# Substitutions in a nanobody against a clostridial TIGR04540 family protein

The nanobody covered a mostly helical surface of its target, a TIGR04540 family protein from Clostridia. Aspartates and leucines lay side by side along a helical stretch, followed by a loop carrying a leucine and a methionine, and then by lysines in the next helix.

Target sequence: MRKVYKNPKELATCLKDLVDLYLDDLMTYEKLEEKVSKIVEANKNSIYKNEVINTKLANVLGDLRIDVINKIVKEKN

Starting nanobody: QLQLVESGGGLVQAGGSMRLSCAASRNIRIASMGWHRQAPGKQRELVAKIERSGTYYADSVKGRFTISRDNTKNTVYLQMNSLKVEDTAVYYCAAYIPFLDEDYWGQGTQVTVSS

Predicted starting complex, target first:
């Protein structure tokens, strides 16, 4: 699985697809947590600005997917 | 947990057309979807594949078969035109889900092309 994404649209699409697999019952929360944590760790400064998901990614992800990602990141800390 | 069910197979005369359907039990928007076939005594072979980035066809079916998908119905289709006796096989729908590295297969549907 690719971890580092320099293109913001590709990063947003990766996170969207991961969360959608979970929301569509194709991936467990445990597996989602593992994969999202790795992507966030590798791309933290591209995803978060002042501890909030930046606007470019937020526009692609939407509030529901953002809530899922933020929950995973908060639980990791 | 993803279930795939093929339909639309049967008997058809050479030169005829047939459309196969593959219904998925879950959203397949992200999946790479494909049709494989296995003739008696032969190995299963990829016939057509549809991904987010495009389509692929085996040389033996190019120009005759068309794969398509309708994500709102979680369904993949194989339109088979100009059928030949050599196309006689069990056709299987397959799904590959990125990030999971898992393949899902249907039960198969028989296509028989008579001369």
């Amino acid at each position: 699985m690719r971890k580092v994404y320099k293109n913001p649209k590709e990063l947003a699409t990766c996170l969207k697809d991961l969360v959608d697999l979970y929301l569509d019952d194709l991936m467990t929360y445990e597996k989602l947590e593992e994969k999202v944590s790795k992507i966030v760790e590798a791309n933290k400064n591209s995803i978060y600005k002042n501890e909030v998901i930046n606007t470019k990614l937020a526009n692609v992800l939407g509030d529901l997917r953002i809530d899922v990602i933020n929950k995973i990141v908060k639980e990791k800390n | 947990q993803l279930q795939l069910v093929e339909s639309g197979g049967g008997l058809v005369q050479a030169g005829g057309s047939m459309r196969l359907s593959c219904a998925a039990s879950r959203n397949i928007r992200i999946a790479s979807m494909g049709w494989h076939r296995q003739a008696p005594g032969k190995q299963r072979e990829l016939v057509a594949k549809i991904e987010r980035s495009g389509t692929y066809y085996a040389d033996s079916v190019k120009g005759r078969f068309t794969i398509s998908r309708d994500n709102t119905k979680n369904t993949v289709y194989l339109q088979m035109n100009s059928l030949k006796v050599e196309d006689t096989a069990v056709y299987y729908c397959a799904a590959y889900i990125p990030f999971l590295d898992e393949d899902y297969w249907g039960q198969g549907t028989q296509v028989t092309v008579s001369s």

All structures and binding effects described here were predicted by a model, and experiments might show something different. Residues are numbered sequentially along each chain, without an antibody numbering scheme. A script chose the substitutions, and each candidate was built on and compared with the working design, the best one up to that point.

## A31L

With A31L in CDR1, the candidate was predicted to bind more tightly than the starting nanobody. Ala31 had made no steady target contact, whereas leucine reached the target's loop residue Leu26. The added hydrophobic packing probably outweighed the loss of a salt bridge between binder Arg29 and target Asp17. A31L entered the working design.

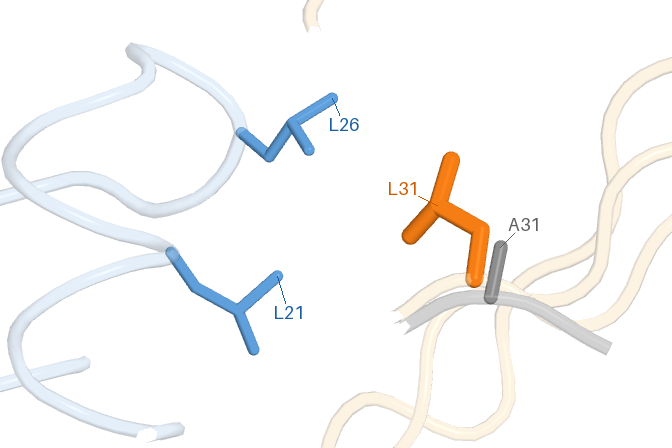
A31L beside target Leu21 and Leu26, with the old side chain gray, the new one orange and target residues blue. The close-ups each come from a single predicted structure, whose polar contacts are dashed; the text counts only contacts that most of the models share.

## N27K

The CDR1 substitution N27K left computed binding about the same. Lysine rested against target Asp24 as asparagine had, forming no salt bridge despite its positive charge. Binder Ile30 also picked up a contact with target Asp20. The working design kept Asn27.

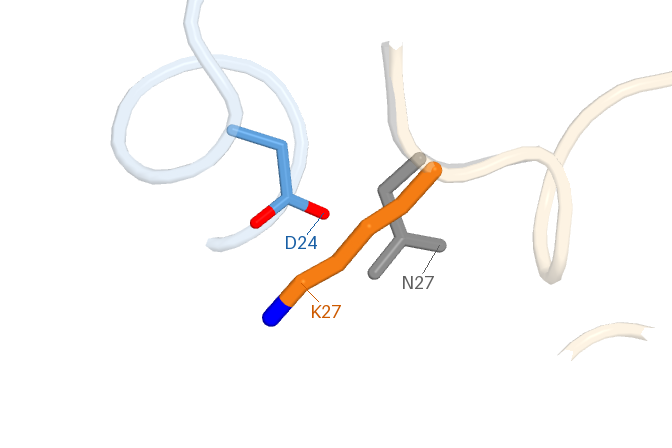
N27K next to target Asp24.

## N27K, P98V and L100M

Combining N27K with P98V and L100M in CDR3 made the modelled interaction much weaker. Binder Asn27 had touched target Asp24, Pro98 had grazed target Leu21, and Leu100 had lain against target Met27. The candidate could not be placed reliably and was dropped. Since N27K alone had been neutral, the CDR3 changes were the likelier cause, though neither was isolated.

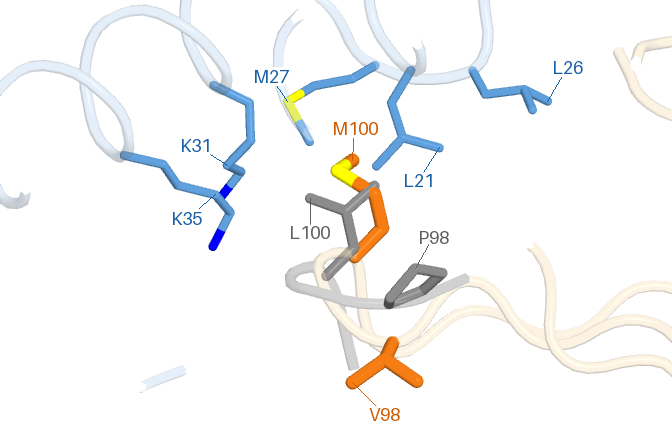
P98V and L100M with target Leu21, Leu26, Met27, Lys31 and Lys35.

## F99D

Computed binding fell sharply with F99D in CDR3. The phenylalanine had contacted target Met1, Cys14, Asp17, Leu18, Leu21 and Lys35, and its backbone had hydrogen-bonded to that lysine. The aspartate candidate had no dependable bound arrangement and was discarded. Burying a negative charge among leucines and near target Asp17 was probably costly.

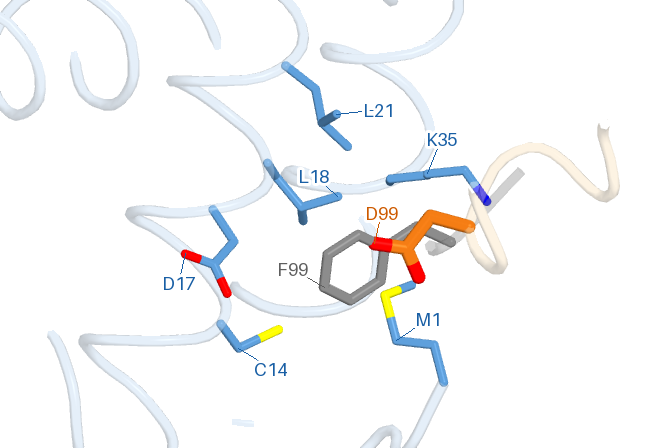
F99D among target Met1, Cys14, Asp17, Leu18, Leu21 and Lys35.

## I30N

I30N, in CDR1, scored below the working design. Isoleucine had packed against target Asp17 and Leu21, while asparagine only brushed target Asp17, Asp20 and Asp24. Binder Arg29 also came near the like-charged target Arg65. Losing the nonpolar contact with Leu21 plausibly explained the decline, and Ile30 stayed.

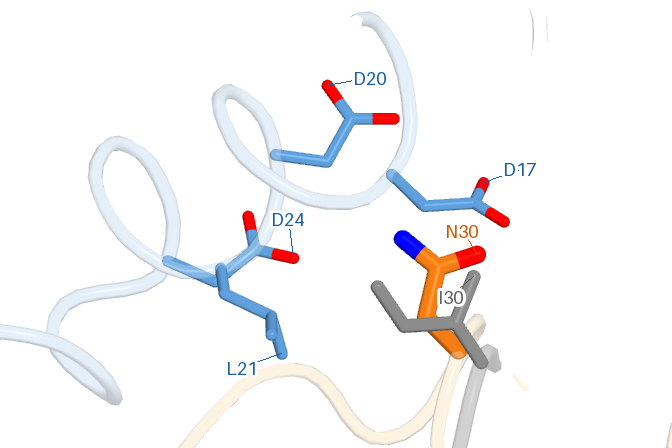
I30N with target Asp17, Asp20, Leu21 and Asp24.

## F99Q

The modelled interaction got stronger with F99Q in CDR3. Glutamine preserved the packing against target Leu18 and Leu21 and the backbone hydrogen bond to target Lys35, while giving up the ring's other contacts. A neutral, flexible amide may have suited this partly polar site, but the contacts alone did not explain the gain. F99Q joined A31L in the working design.

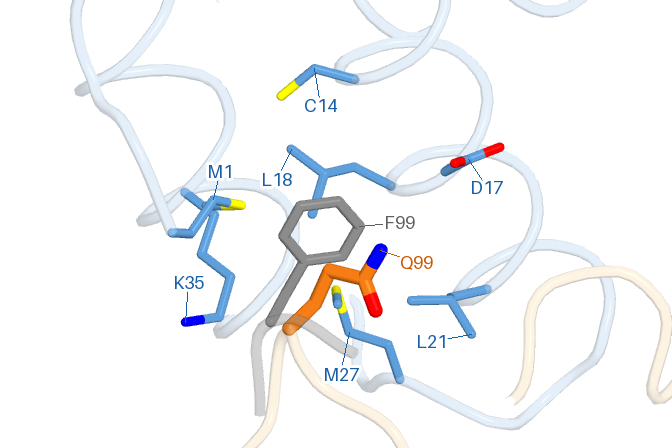
F99Q amid target Met1, Cys14, Asp17, Leu18, Leu21, Met27 and Lys35.

## I30F

The candidate carrying I30F was predicted to bind much more weakly. Phenylalanine lay against target Asp17 and Asp20 and lost isoleucine's contact with target Leu21, suggesting that the rigid ring could not fit where the branched chain had. A new contact between binder Leu2 and target Leu26 did not compensate, and the substitution was set aside.

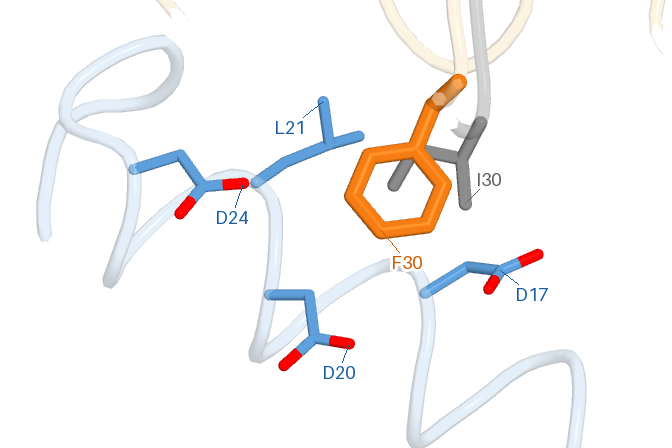
I30F alongside target Asp17, Asp20, Leu21 and Asp24.

## R26Y, I97A and L100M

Together, R26Y in CDR1 and I97A and L100M in CDR3 scored far below the working design. Binder Arg26 had contacted target Asp25 and Leu26, Ile97 had covered target Leu21 and Leu26, and Leu100 had met target Met27 and Lys31. No trustworthy pose emerged, and none of the three was kept. Alanine would remove hydrophobic bulk, but its share of the loss could not be separated out.

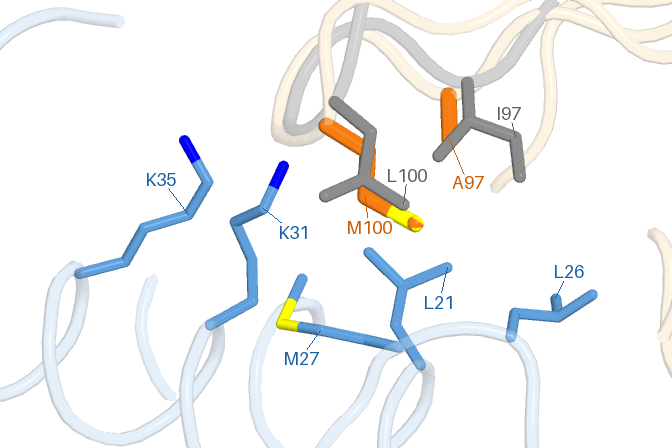
I97A and L100M with target Leu21, Leu26, Met27, Lys31 and Lys35.

## R52S

Computed binding went down with R52S in CDR2. Arginine had formed a salt bridge with target Asp17, and the short, uncharged serine made no lasting contact. The missing charge pair was the likely cause, and Arg52 was retained.

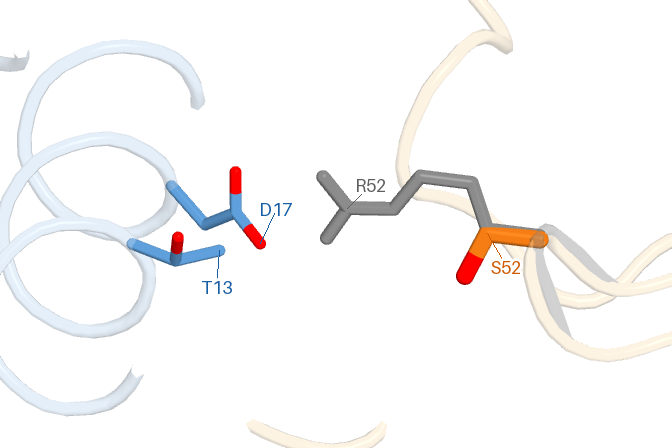
R52S near target Thr13 and Asp17.

## R52N

R52N weakened the modelled interaction and was not adopted. Asparagine also lost the salt bridge and found no steady partner, while binder Arg26 lost contact with target Asp25. Polarity alone apparently could not replace arginine's reach and charge.

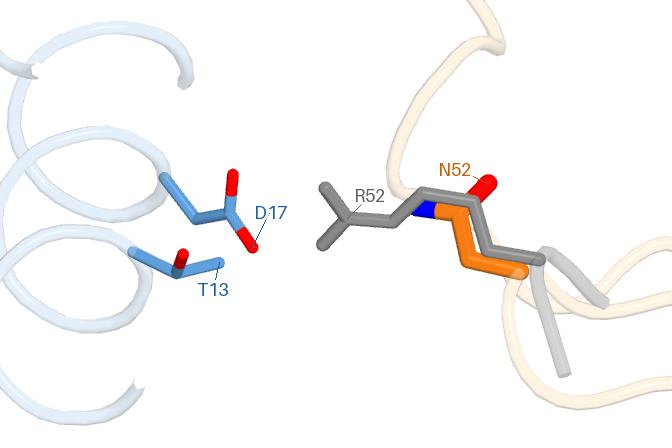
R52N with target Thr13 and Asp17.

## R52F

With R52F, computed binding dropped steeply. Phenylalanine likewise gave up the bridge to target Asp17 and gained no stable contact. The contacts did not show why it fared worse than serine or asparagine, although a nonpolar ring may have been a poorer neighbor for the acidic surface. Arg52 again stayed.

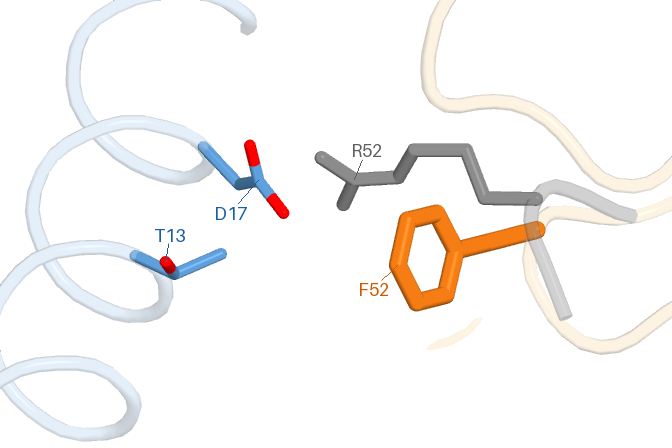
R52F beside target Thr13 and Asp17.

## I97D

The CDR3 substitution I97D scored far below the working design. Isoleucine had rested on target Leu21 and Leu26, and with aspartate the complex could not be modelled with confidence. A carboxylate would gain little from two leucines in exchange for shedding its water, which probably accounted for the result. The candidate was dropped.

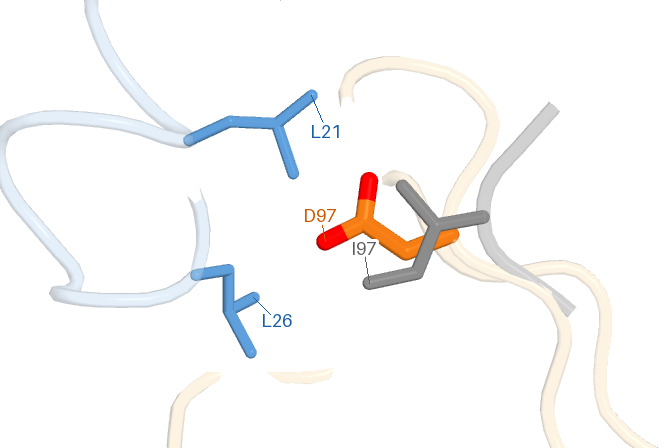
I97D laid onto the earlier design's pose, with target Leu21 and Leu26.

## N27R

After N27R in CDR1, the nanobody was predicted to bind more weakly. Arginine kept asparagine's contact with target Asp24 and added a salt bridge to it, while binder Ile30 gained a contact with target Asp20. These seemingly favorable changes left the decline unexplained. Asn27 remained.

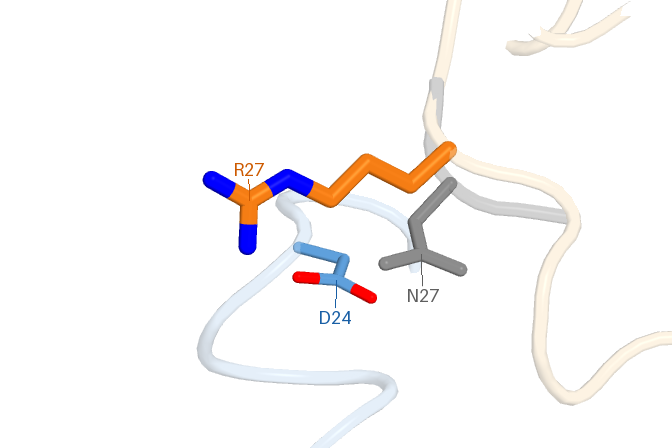
N27R next to target Asp24.

## I30K

The modelled interaction became much weaker with I30K. Lysine formed salt bridges with target Asp17 and Asp20, but it lost target Leu21 and approached the positive target Lys16. Binder Arg29 shifted away from Lys16, pairing with target Asp24 and nearing target Arg65. As with asparagine and phenylalanine, the lost leucine contact probably mattered, here perhaps compounded by repulsion. I30K was not kept.

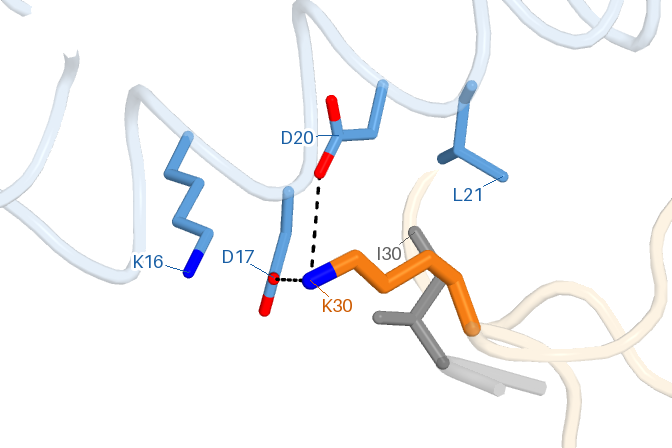
I30K among target Lys16, Asp17, Asp20 and Leu21.

## I97F

I97F sent computed binding far down and was discarded. Phenylalanine touched target Leu21 and Leu26 just as isoleucine had, and the only contact lost was between binder Arg26 and target Asp25. That hardly explained so large an effect, though the ring may have been too bulky to pack well.

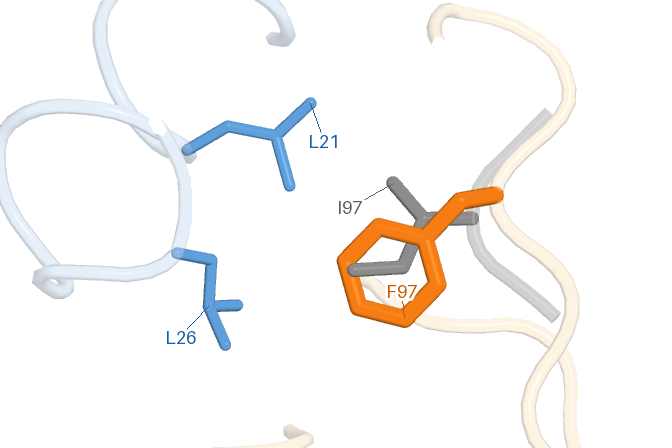
I97F with target Leu21 and Leu26.

## R29Y, Q99L and D103Q

A candidate with R29Y in CDR1 and Q99L and D103Q in CDR3 scored below the working design. Tyr29 made no steady contact, giving up arginine's salt bridge to target Asp20 along with its closeness to target Lys16. Leu99 kept glutamine's contacts and added target Met1 and Asp17. Binder position 103 had no steady partner before or after.

Elsewhere, binder Arg26, Asn27 and Leu31 lost their packing against target Asp25, Asp24 and Leu26, respectively. The first two gained hydrogen bonds with target Asp24, and binder Leu100 reached target Lys35. No single substitution could be blamed, and all were left behind.

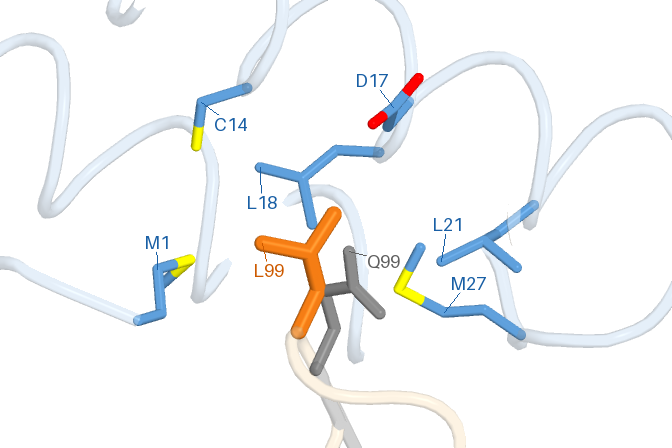
Q99L amid target Met1, Cys14, Asp17, Leu18, Leu21 and Met27.

## I30L, S53G and P98E

With I30L in CDR1, S53G in CDR2 and P98E in CDR3, computed binding went up. Leu30 held on to target Asp17 and Leu21 and added target Asp20. Binder positions 53 and 98 had no steady target contact in either form. Binder Arg29 moved away from target Lys16 and gained a salt bridge to target Asp24, while framework residue Leu2 met target Leu26.

Preserved aliphatic packing with better charge pairing was a plausible explanation, but the credit could not be assigned to one substitution. All three entered the working design.

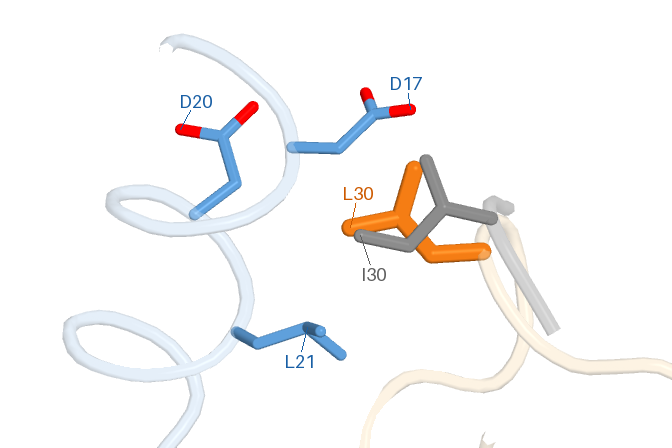
I30L beside target Asp17, Asp20 and Leu21.

## L100Y

The L100Y candidate, altered in CDR3, was predicted to bind far more weakly. Tyrosine retained leucine's contacts with target Met27 and Lys31, and it both touched target Leu26 and hydrogen-bonded to its backbone. The extra contacts did not account for the loss, though the larger ring may have strained the fit. Leu100 stayed.

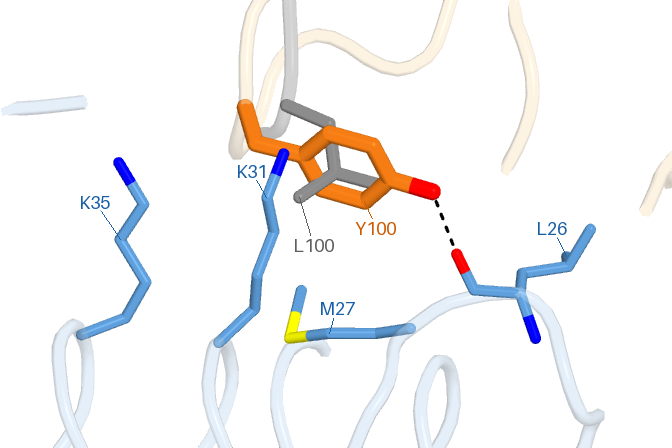
L100Y with target Leu26, Met27, Lys31 and Lys35.

## The resulting design: I30L, A31L, S53G, P98E and F99Q

The best design overall carried these five substitutions. It scored far above the starting nanobody, and its interface was predicted with confidence.

Final sequence: QLQLVESGGGLVQAGGSMRLSCAASRNIRLLSMGWHRQAPGKQRELVAKIERGGTYYADSVKGRFTISRDNTKNTVYLQMNSLKVEDTAVYYCAAYIEQLDEDYWGQGTQVTVSS

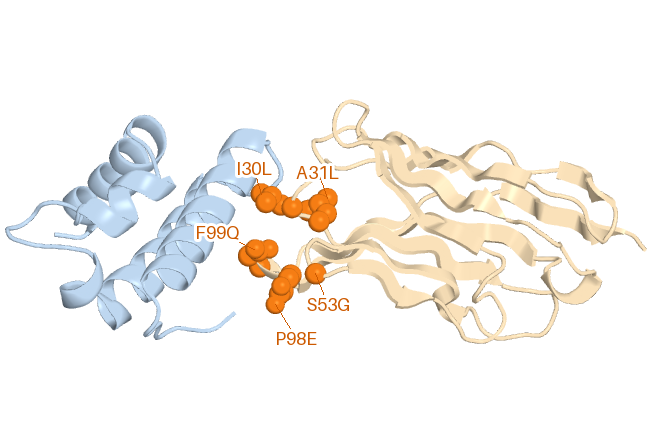
The whole final complex, with the target pale blue, the binder pale orange and the side chains that differ from the start as orange spheres.

## What the predictions favored

The predictions favored aliphatic side chains over the target's Leu21, Leu26 and Met27: leucine or isoleucine at binder position 30, leucine at 31, isoleucine at 97 and leucine at 100. At binder position 99, neutral glutamine was preferred to phenylalanine, keeping the packing on target Leu18 and Leu21 and the backbone hydrogen bond to target Lys35. The acidic patch was best served by binder Arg52 facing target Asp17. Binder Arg29 paired with target Asp20 and Asp24, although it was never changed alone.

The predictions disfavored aromatic rings at binder positions 30, 52, 97 and 100, aspartate at 97 or 99, asparagine or lysine at 30, and short polar residues at 52. Extra salt bridges were no guarantee of tighter predicted binding, as binder Arg27 and Lys30 showed. Overall, the modelled target preferred closely fitting aliphatic packing, with the existing arginines kept beside its aspartates.